Nanobody mutations against an HPt domain-containing protein

The target was an HPt domain-containing protein from Pseudoalteromonas.

Target sequence, possibly a single domain of the protein: MDISNLDRLQVLNEQVMHELLGDDESEINNFRQQFLQQAKSSLQKIASFYREQQFKQIKDEAHYLKTSAKAIGAERCAYYLQQLEDASLALDKAQCKNHIQSLSNEIKGVFRACSTQK

Starting nanobody sequence: QVQLQESGGGLVQPGGSLRLSCAASGFTISDAFMSWVRQAPGEGREWVSSINTGSGVTYYADSVKGRFTIARDNVKNTLYLLMDSLKSDDTAVYYCARLDIDTGRASWGQGTQVTVSS

Predicted complex (target, then binder):
Amino acid sequence: MDISNLDRLQVLNEQVMHELLGDDESEINNFRQQFLQQAKSSLQKIASFYREQQFKQIKDEAHYLKTSAKAIGAERCAYYLQQLEDASLALDKAQCKNHIQSLSNEIKGVFRACSTQK
Amino acid sequence: QVQLQESGGGLVQPGGSLRLSCAASGFTISDAFMSWVRQAPGEGREWVSSINTGSGVTYYADSVKGRFTIARDNVKNTLYLLMDSLKSDDTAVYYCARLDIDTGRASWGQGTQVTVSS
């Protein structure tokens, strides 16, 4: 993994939503909160699928959440969701575990970023 | 070339219903993050609703939740906004938008006028 490329990715790229939502802070926050609820649910499903070694289900859920992460500018989340999707396709349990942990940490990062928004 | 053409606007009484359409060309609508955004005279843009790529998870602004439904028809390559229980505050030009989730840039249609008046 190229650490310097990952370091360039933003926890939350606010410019992605600007073109769509403009200045409406309350609607931007509403959209972000809907993502966080989806992300919490998806992470719980992924953890369950991991414990049951259901790699196809991990891949499908990771792909699903990745699209939402990209839409809100959660670039680091999207990166780890891609990595998890690839590890699931390769049936690589150890990498799935690592990427699930990294993804969980990045979702917390998005939550903190949203909590500092006014 | 990406093109979006809205239609279906008009004059409707409070409590009434309306269906907006957005015909898309130059891309496959199910591969895009699609949105409805509205703008009342003299005001900034207000996000209304979005539908995600692939799975079609939907997002709604609080002001329209429970009254509006976003949908797409992949055969006709058309995005819809089904509006029920319309209120005078819903009066605006409604725009269809395609968000490029990699760059954060939006492509817009020309808009369709919705007027809710007694």

All structures and binding effects described here were predicted by computation, and none was measured.

Trial 1 made N52W in CDR2 and D102R and G104L in CDR3, which together were predicted to hinder binding. Neither this variant nor its parent, the starting nanobody, could be placed reliably on the target, so no contacts explained the result. The parent stayed.

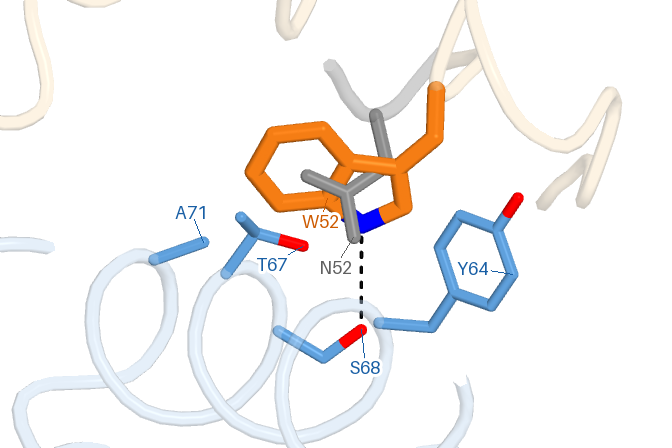
Binder N52W with target Y64, T67, S68 and A71; in close-ups the old side chain is gray, the new one orange and target residues blue. Each close-up shows one of several predicted models, with close polar atoms joined by dashes; the text goes by what most predictions agree on, which may be fewer bonds.

For F33L in CDR1 with D102L and R105H in CDR3, the computed verdict in trial 2 was unfavorable. The set removed an aromatic ring and charged side chains, but with no dependable binding mode before or after, the cause remained open. It was discarded.

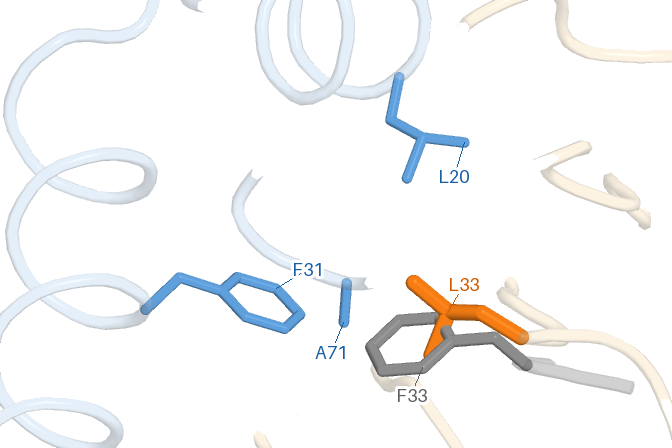
Binder F33L with target L20, F31 and A71.

Introduced into CDR3 in trial 3, L99I gave a lower predicted affinity. Isoleucine is as hydrophobic as leucine but branches nearer the backbone. The binder's placement was still too uncertain to show whether that mattered, and leucine was retained.

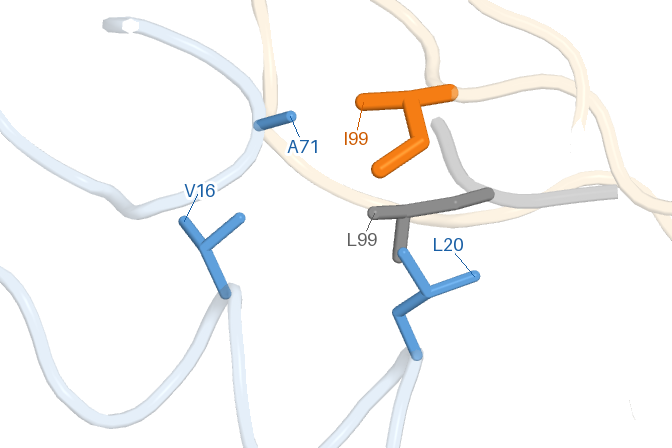
Binder L99I with target V16, L20 and A71.

When trial 4 introduced V57F in CDR2, what followed was much tighter predicted binding. The binder now took up a defined position, with F57 against target Q37 and Q38. An aromatic ring offers glutamine side chains a broader surface than valine does, which may have helped settle the complex. This variant became the parent.

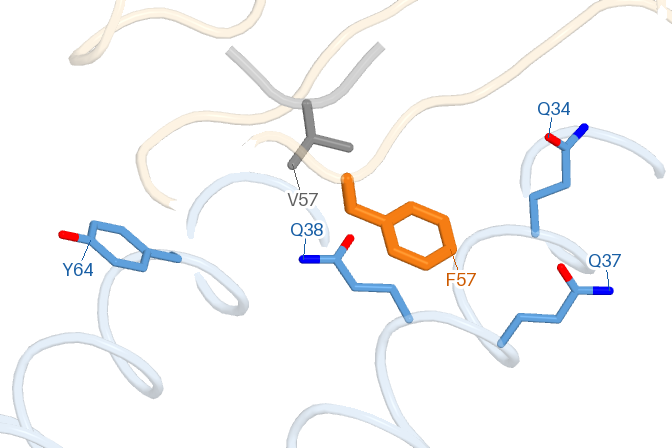
Binder V57F with target Q34, Q37, Q38 and Y64.

Model output for trial 5, combining F57D with R105N and A106Y in CDR3, was greatly improved binding. Binder D57 still lay against target Q38, though no longer Q37, and N105 only grazed target E19, as the arginine had. Where A106 had met just target E19, Y106 also reached L20. Binder framework residues V37 and W47 closed on that leucine too, and binder D31 gained a hydrogen bond to target H63. Meanwhile, binder T53 let go of target T67, and binder L99 left target L20. Better burial of the hydrophobic L20 was a plausible source of the gain, but no mutation was tested separately. All three passed into the new parent.

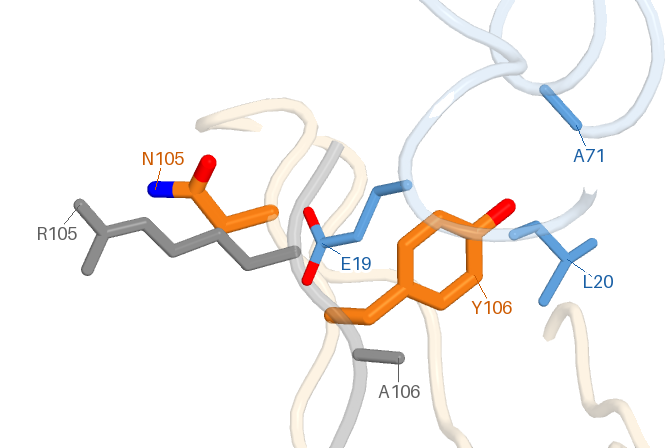
Binder A106Y and R105N with target E19, L20 and A71.

In trial 6, the CDR2 mutations N52Y, G54Y and T58L were predicted to hinder binding severely. Binder N52 had hydrogen-bonded to the backbone of target Y64 and to S68, whereas Y52 simply rested on target T67, S68 and A71. Binder Y54 pressed on target H63 and Y64, where glycine had only brushed Y64. Binder L58 lost the backbone hydrogen bond that T58 had made to target Q38, and the whole nanobody shifted. Added bulk apparently did not repay the lost polar contacts, and the parent stayed.

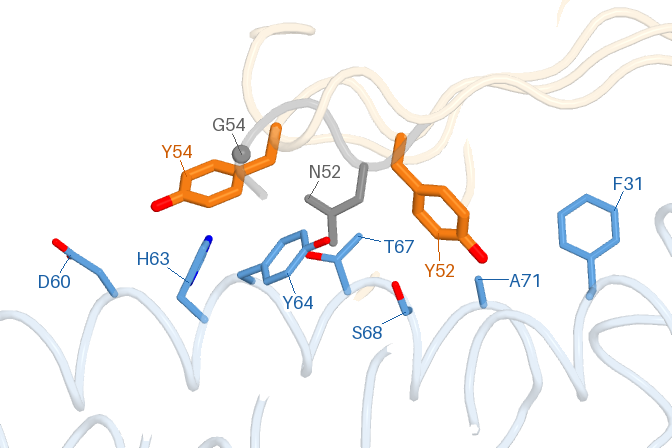
Binder N52Y and G54Y with target F31, D60, H63, Y64, T67, S68 and A71.

For N52H alone, the computed verdict in trial 7 was strongly unfavorable. Histidine kept the hydrogen bond to the target Y64 backbone and lay against Y64 and T67, but lost the bond to S68. Binder F33 also came away from target T67 and S68, and binder V37 from target L20. The ring probably could not reproduce the geometry of the smaller amide, and the mutation was dropped.

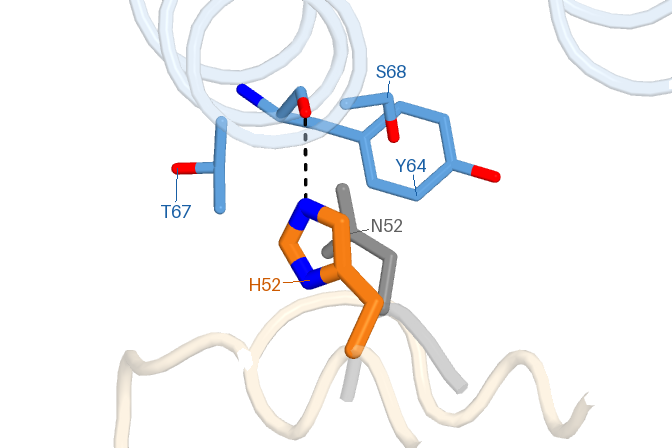
Binder N52H with target Y64, T67 and S68.

Introduced together in trial 8, D31T, Y59T and I101Y left predicted affinity badly compromised. Binder Y59 had nestled among target F31, Q34, F35 and Q38 while hydrogen-bonding to Q38 and S68; threonine scarcely reached Q34. Binder T31 lost the bond to target H63. Binder Y101 made fuller contact with target T67 and K70 than isoleucine had, including a backbone hydrogen bond to K70, without rescuing the set. Losing Y59, which suited both aromatic and polar neighbors, seemed the likeliest cost, though it was not isolated. The parent was retained.

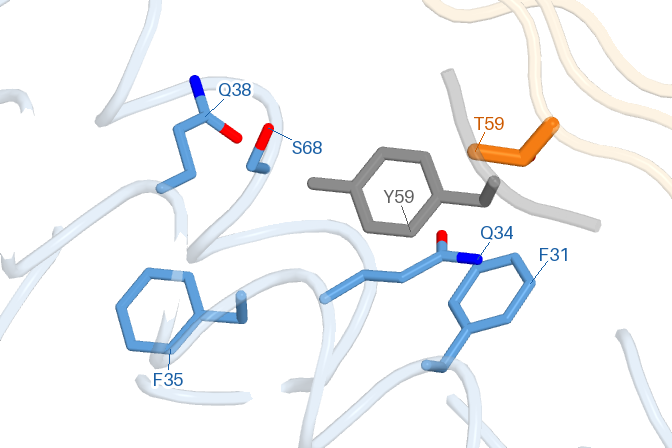
Binder Y59T with target F31, Q34, F35, Q38 and S68.

When trial 9 introduced S35L, N52S and G54K, the result was far looser modelled binding. In the parent, binder S35 touched target L20, N52 bonded to target Y64 and S68, and G54 skimmed target Y64. The variant had no reliable placement, so the loss could not be traced to any one site. It was set aside.

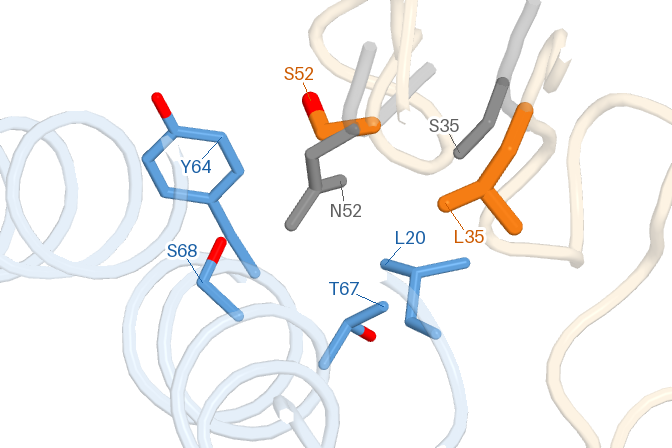
Binder N52S and S35L with target L20, Y64, T67 and S68.

Model output for D57R in trial 10 was heavily impaired binding. Binder D57 had rested on target Q38, and with arginine the complex was no longer well defined. Phenylalanine had been accommodated here in an earlier parent, so arginine's positive charge or reach seemed a likelier problem than bulk alone. Aspartate stayed.

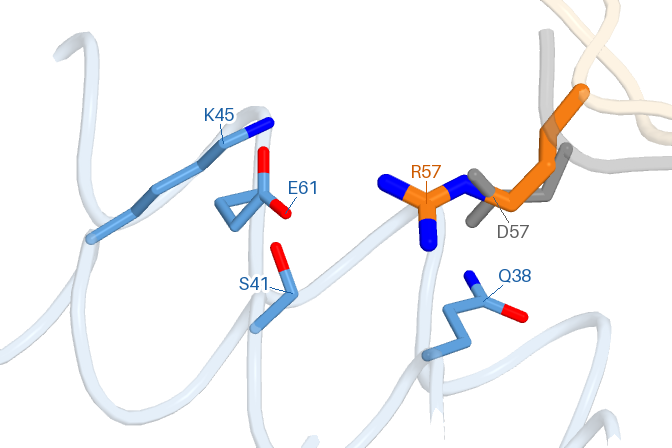
Binder D57R with target Q38, S41, K45 and E61.

In trial 11, T103S in CDR3 was predicted to be roughly binding-neutral. Neither side chain made lasting contact with the target, which fitted the small consequence of removing a methyl group. The parent kept its threonine.

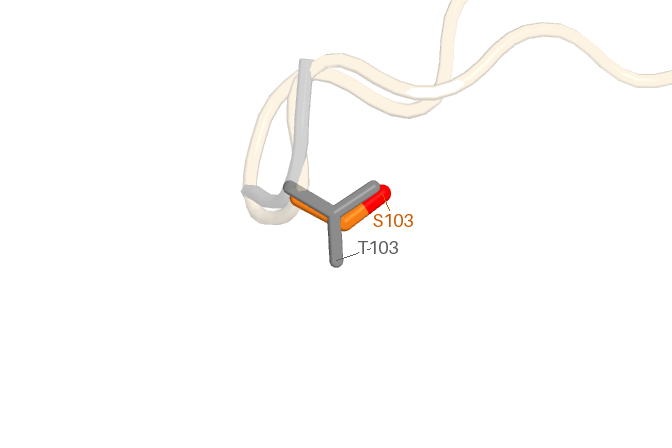
Binder T103S, with no target residue near enough to be drawn.

For D31S, S50L and S55A in trial 12, the computed verdict was strongly unfavorable. The parent had used D31 to bond to target H63, S50 to contact target F31, and S55 to contact target Y64. Leucine might have crowded F31, but the variant could not be positioned with confidence, leaving that a guess. None of the mutations was kept.

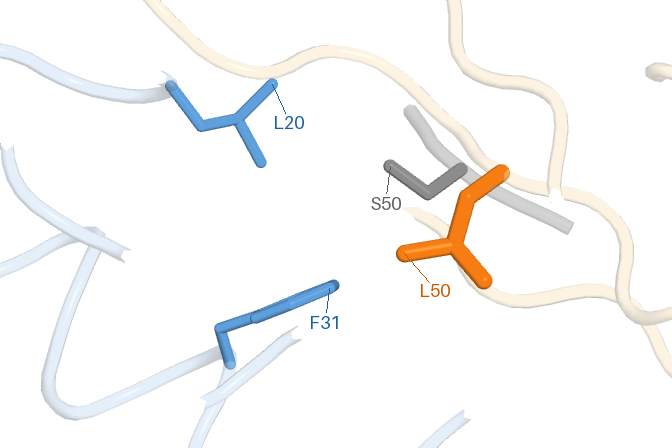
Binder S50L with target L20 and F31.

Introduced alone in trial 13, G54Q gave a much weaker predicted affinity. Glutamine lay against target H63 and Y64, where glycine had made only a glancing contact with Y64. However, binder N52 lost its bond to the target Y64 backbone, binder F33 left target S68, and binder S50 left target F31. A side chain here may have wedged the loop away, or restricted a backbone shape that glycine allows. G54 was retained.

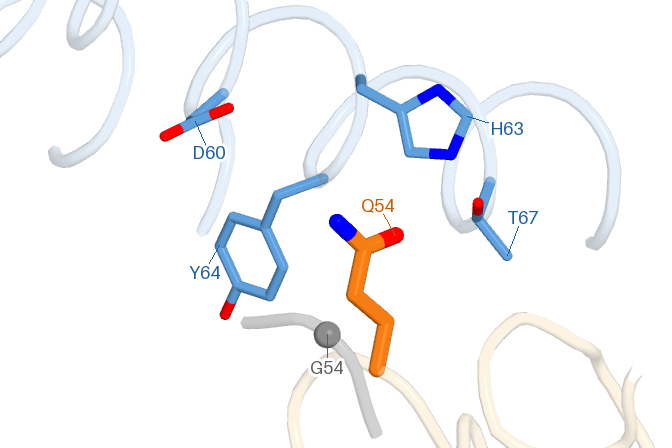
Binder G54Q with target D60, H63, Y64 and T67.

When trial 14 introduced N52L, the prediction was far looser binding. Leucine touched target T67 and S68 but could not make asparagine's hydrogen bonds to Y64 and S68. As with histidine, binder F33 lost target T67 and S68, and binder V37 lost target L20. Because leucine is close to asparagine in size, the result suggested that the polar amide itself mattered. The parent stayed.

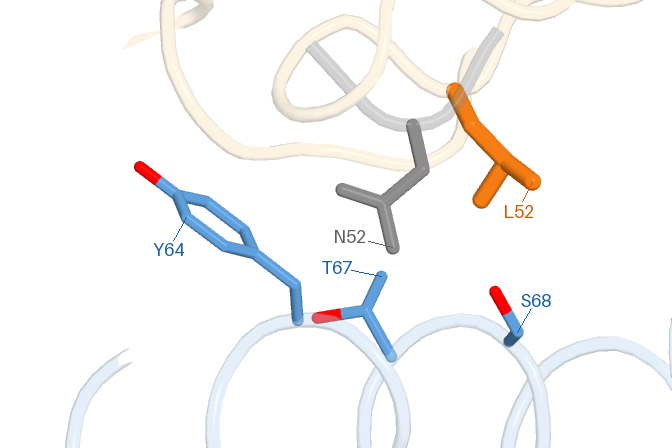
Binder N52L with target Y64, T67 and S68.

Model output for D57P, Y59F and N105Q in trial 15 was severely impaired binding. No trustworthy arrangement of the complex remained. Phenylalanine lacked the hydroxyl with which binder Y59 presumably bonded to target Q38 and S68, while proline could have distorted the binder backbone beside target Q38. Binder N105 had hardly touched target E19. The effects could not be separated, and the set was dropped.

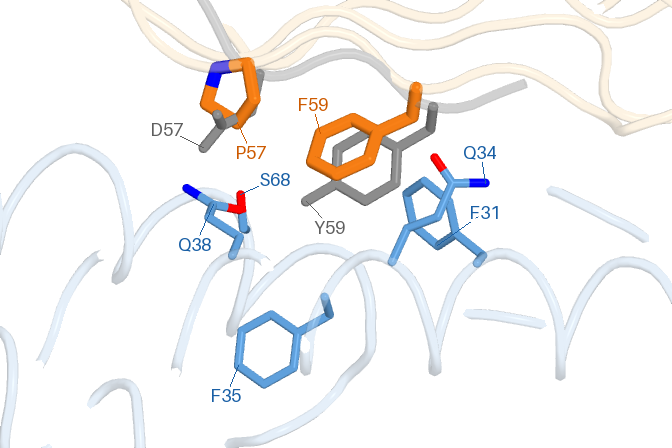
Binder Y59F and D57P with target F31, Q34, F35, Q38 and S68.

For G54Y alone, the computed verdict in trial 16 was strongly unfavorable. Unlike glycine, tyrosine hydrogen-bonded to target D60 and leaned on H63 and Y64. Yet binder F33 lost contact with target F31 and S68, and binder S35 with target L20. As with glutamine, local gains seemed to come at the expense of the fit elsewhere, and glycine stayed.

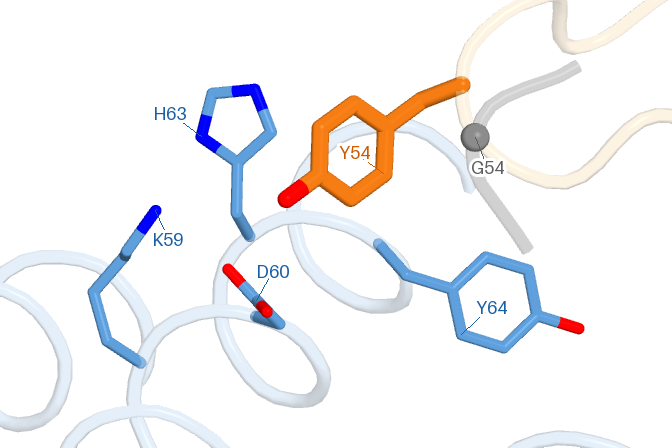
Binder G54Y with target K59, D60, H63 and Y64.

For S55R in CDR2, trial 17 returned an unfavorable predicted verdict. Arginine preserved serine's contact with target Y64 and added a salt bridge to target E61, but it also brought its positive charge near target K45, and binder F33 lost target S68. The repulsion and lost packing may have outweighed the salt bridge. The mutation was not kept.

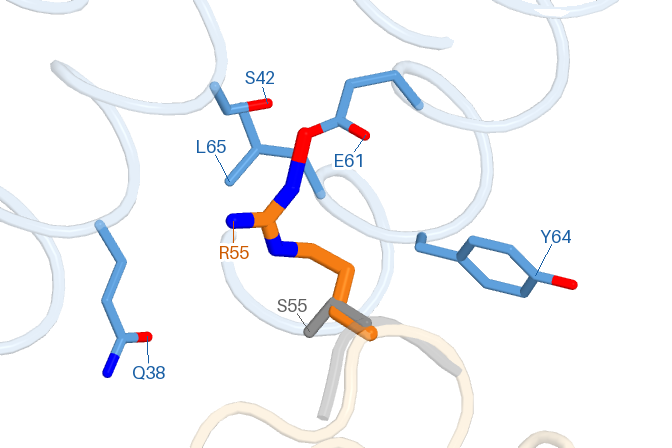
Binder S55R with target Q38, S42, E61, Y64 and L65.

The best design overall was the parent established in trial 5, which differed from the start by V57D, R105N and A106Y. It was predicted to bind far better than the starting nanobody, with a confidently modelled interface.

Final nanobody sequence: QVQLQESGGGLVQPGGSLRLSCAASGFTISDAFMSWVRQAPGEGREWVSSINTGSGDTYYADSVKGRFTIARDNVKNTLYLLMDSLKSDDTAVYYCARLDIDTGNYSWGQGTQVTVSS

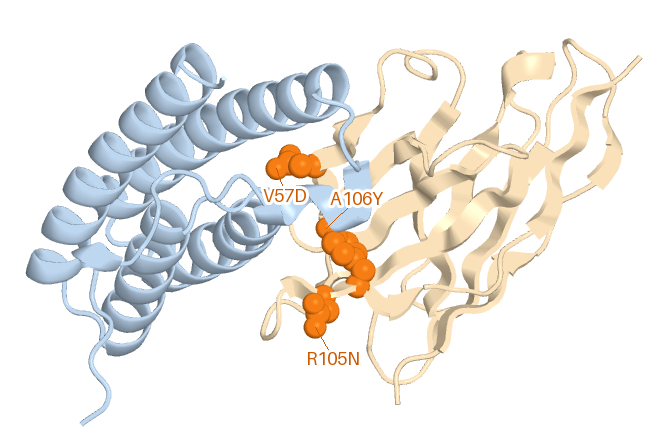
The whole final complex, with the target pale blue, the binder pale orange and side chains that differ from the start as orange spheres.

On this helical target surface, the predictions favored a binder that covered the hydrophobic residues and held CDR2 in place with hydrogen bonds. Binder Y106, W47, V37 and S35 surrounded target L20, while binder F33 spanned target F31, T67, S68 and A71. Binder Y59 offered a ring to target F31 and F35 and hydrogen bonds to Q38 and S68. Aromatic side chains therefore looked suitable at binder positions 33, 59 and 106, although none was tested alone. Binder D31 bonded to target H63, and binder T58, Y60 and D62 bonded along the target stretch from E27 to Q38.

The clearest preferences in the binder were asparagine at 52, for its bonds to target Y64 and S68, and glycine at 54. Position 57 accepted phenylalanine or, alongside the CDR3 mutations, aspartate against target Q38, and position 103 tolerated serine. The predictions argued against arginine at 55 or 57, against replacing N52, and against adding a side chain at 54, even where these mutations created new contacts of their own.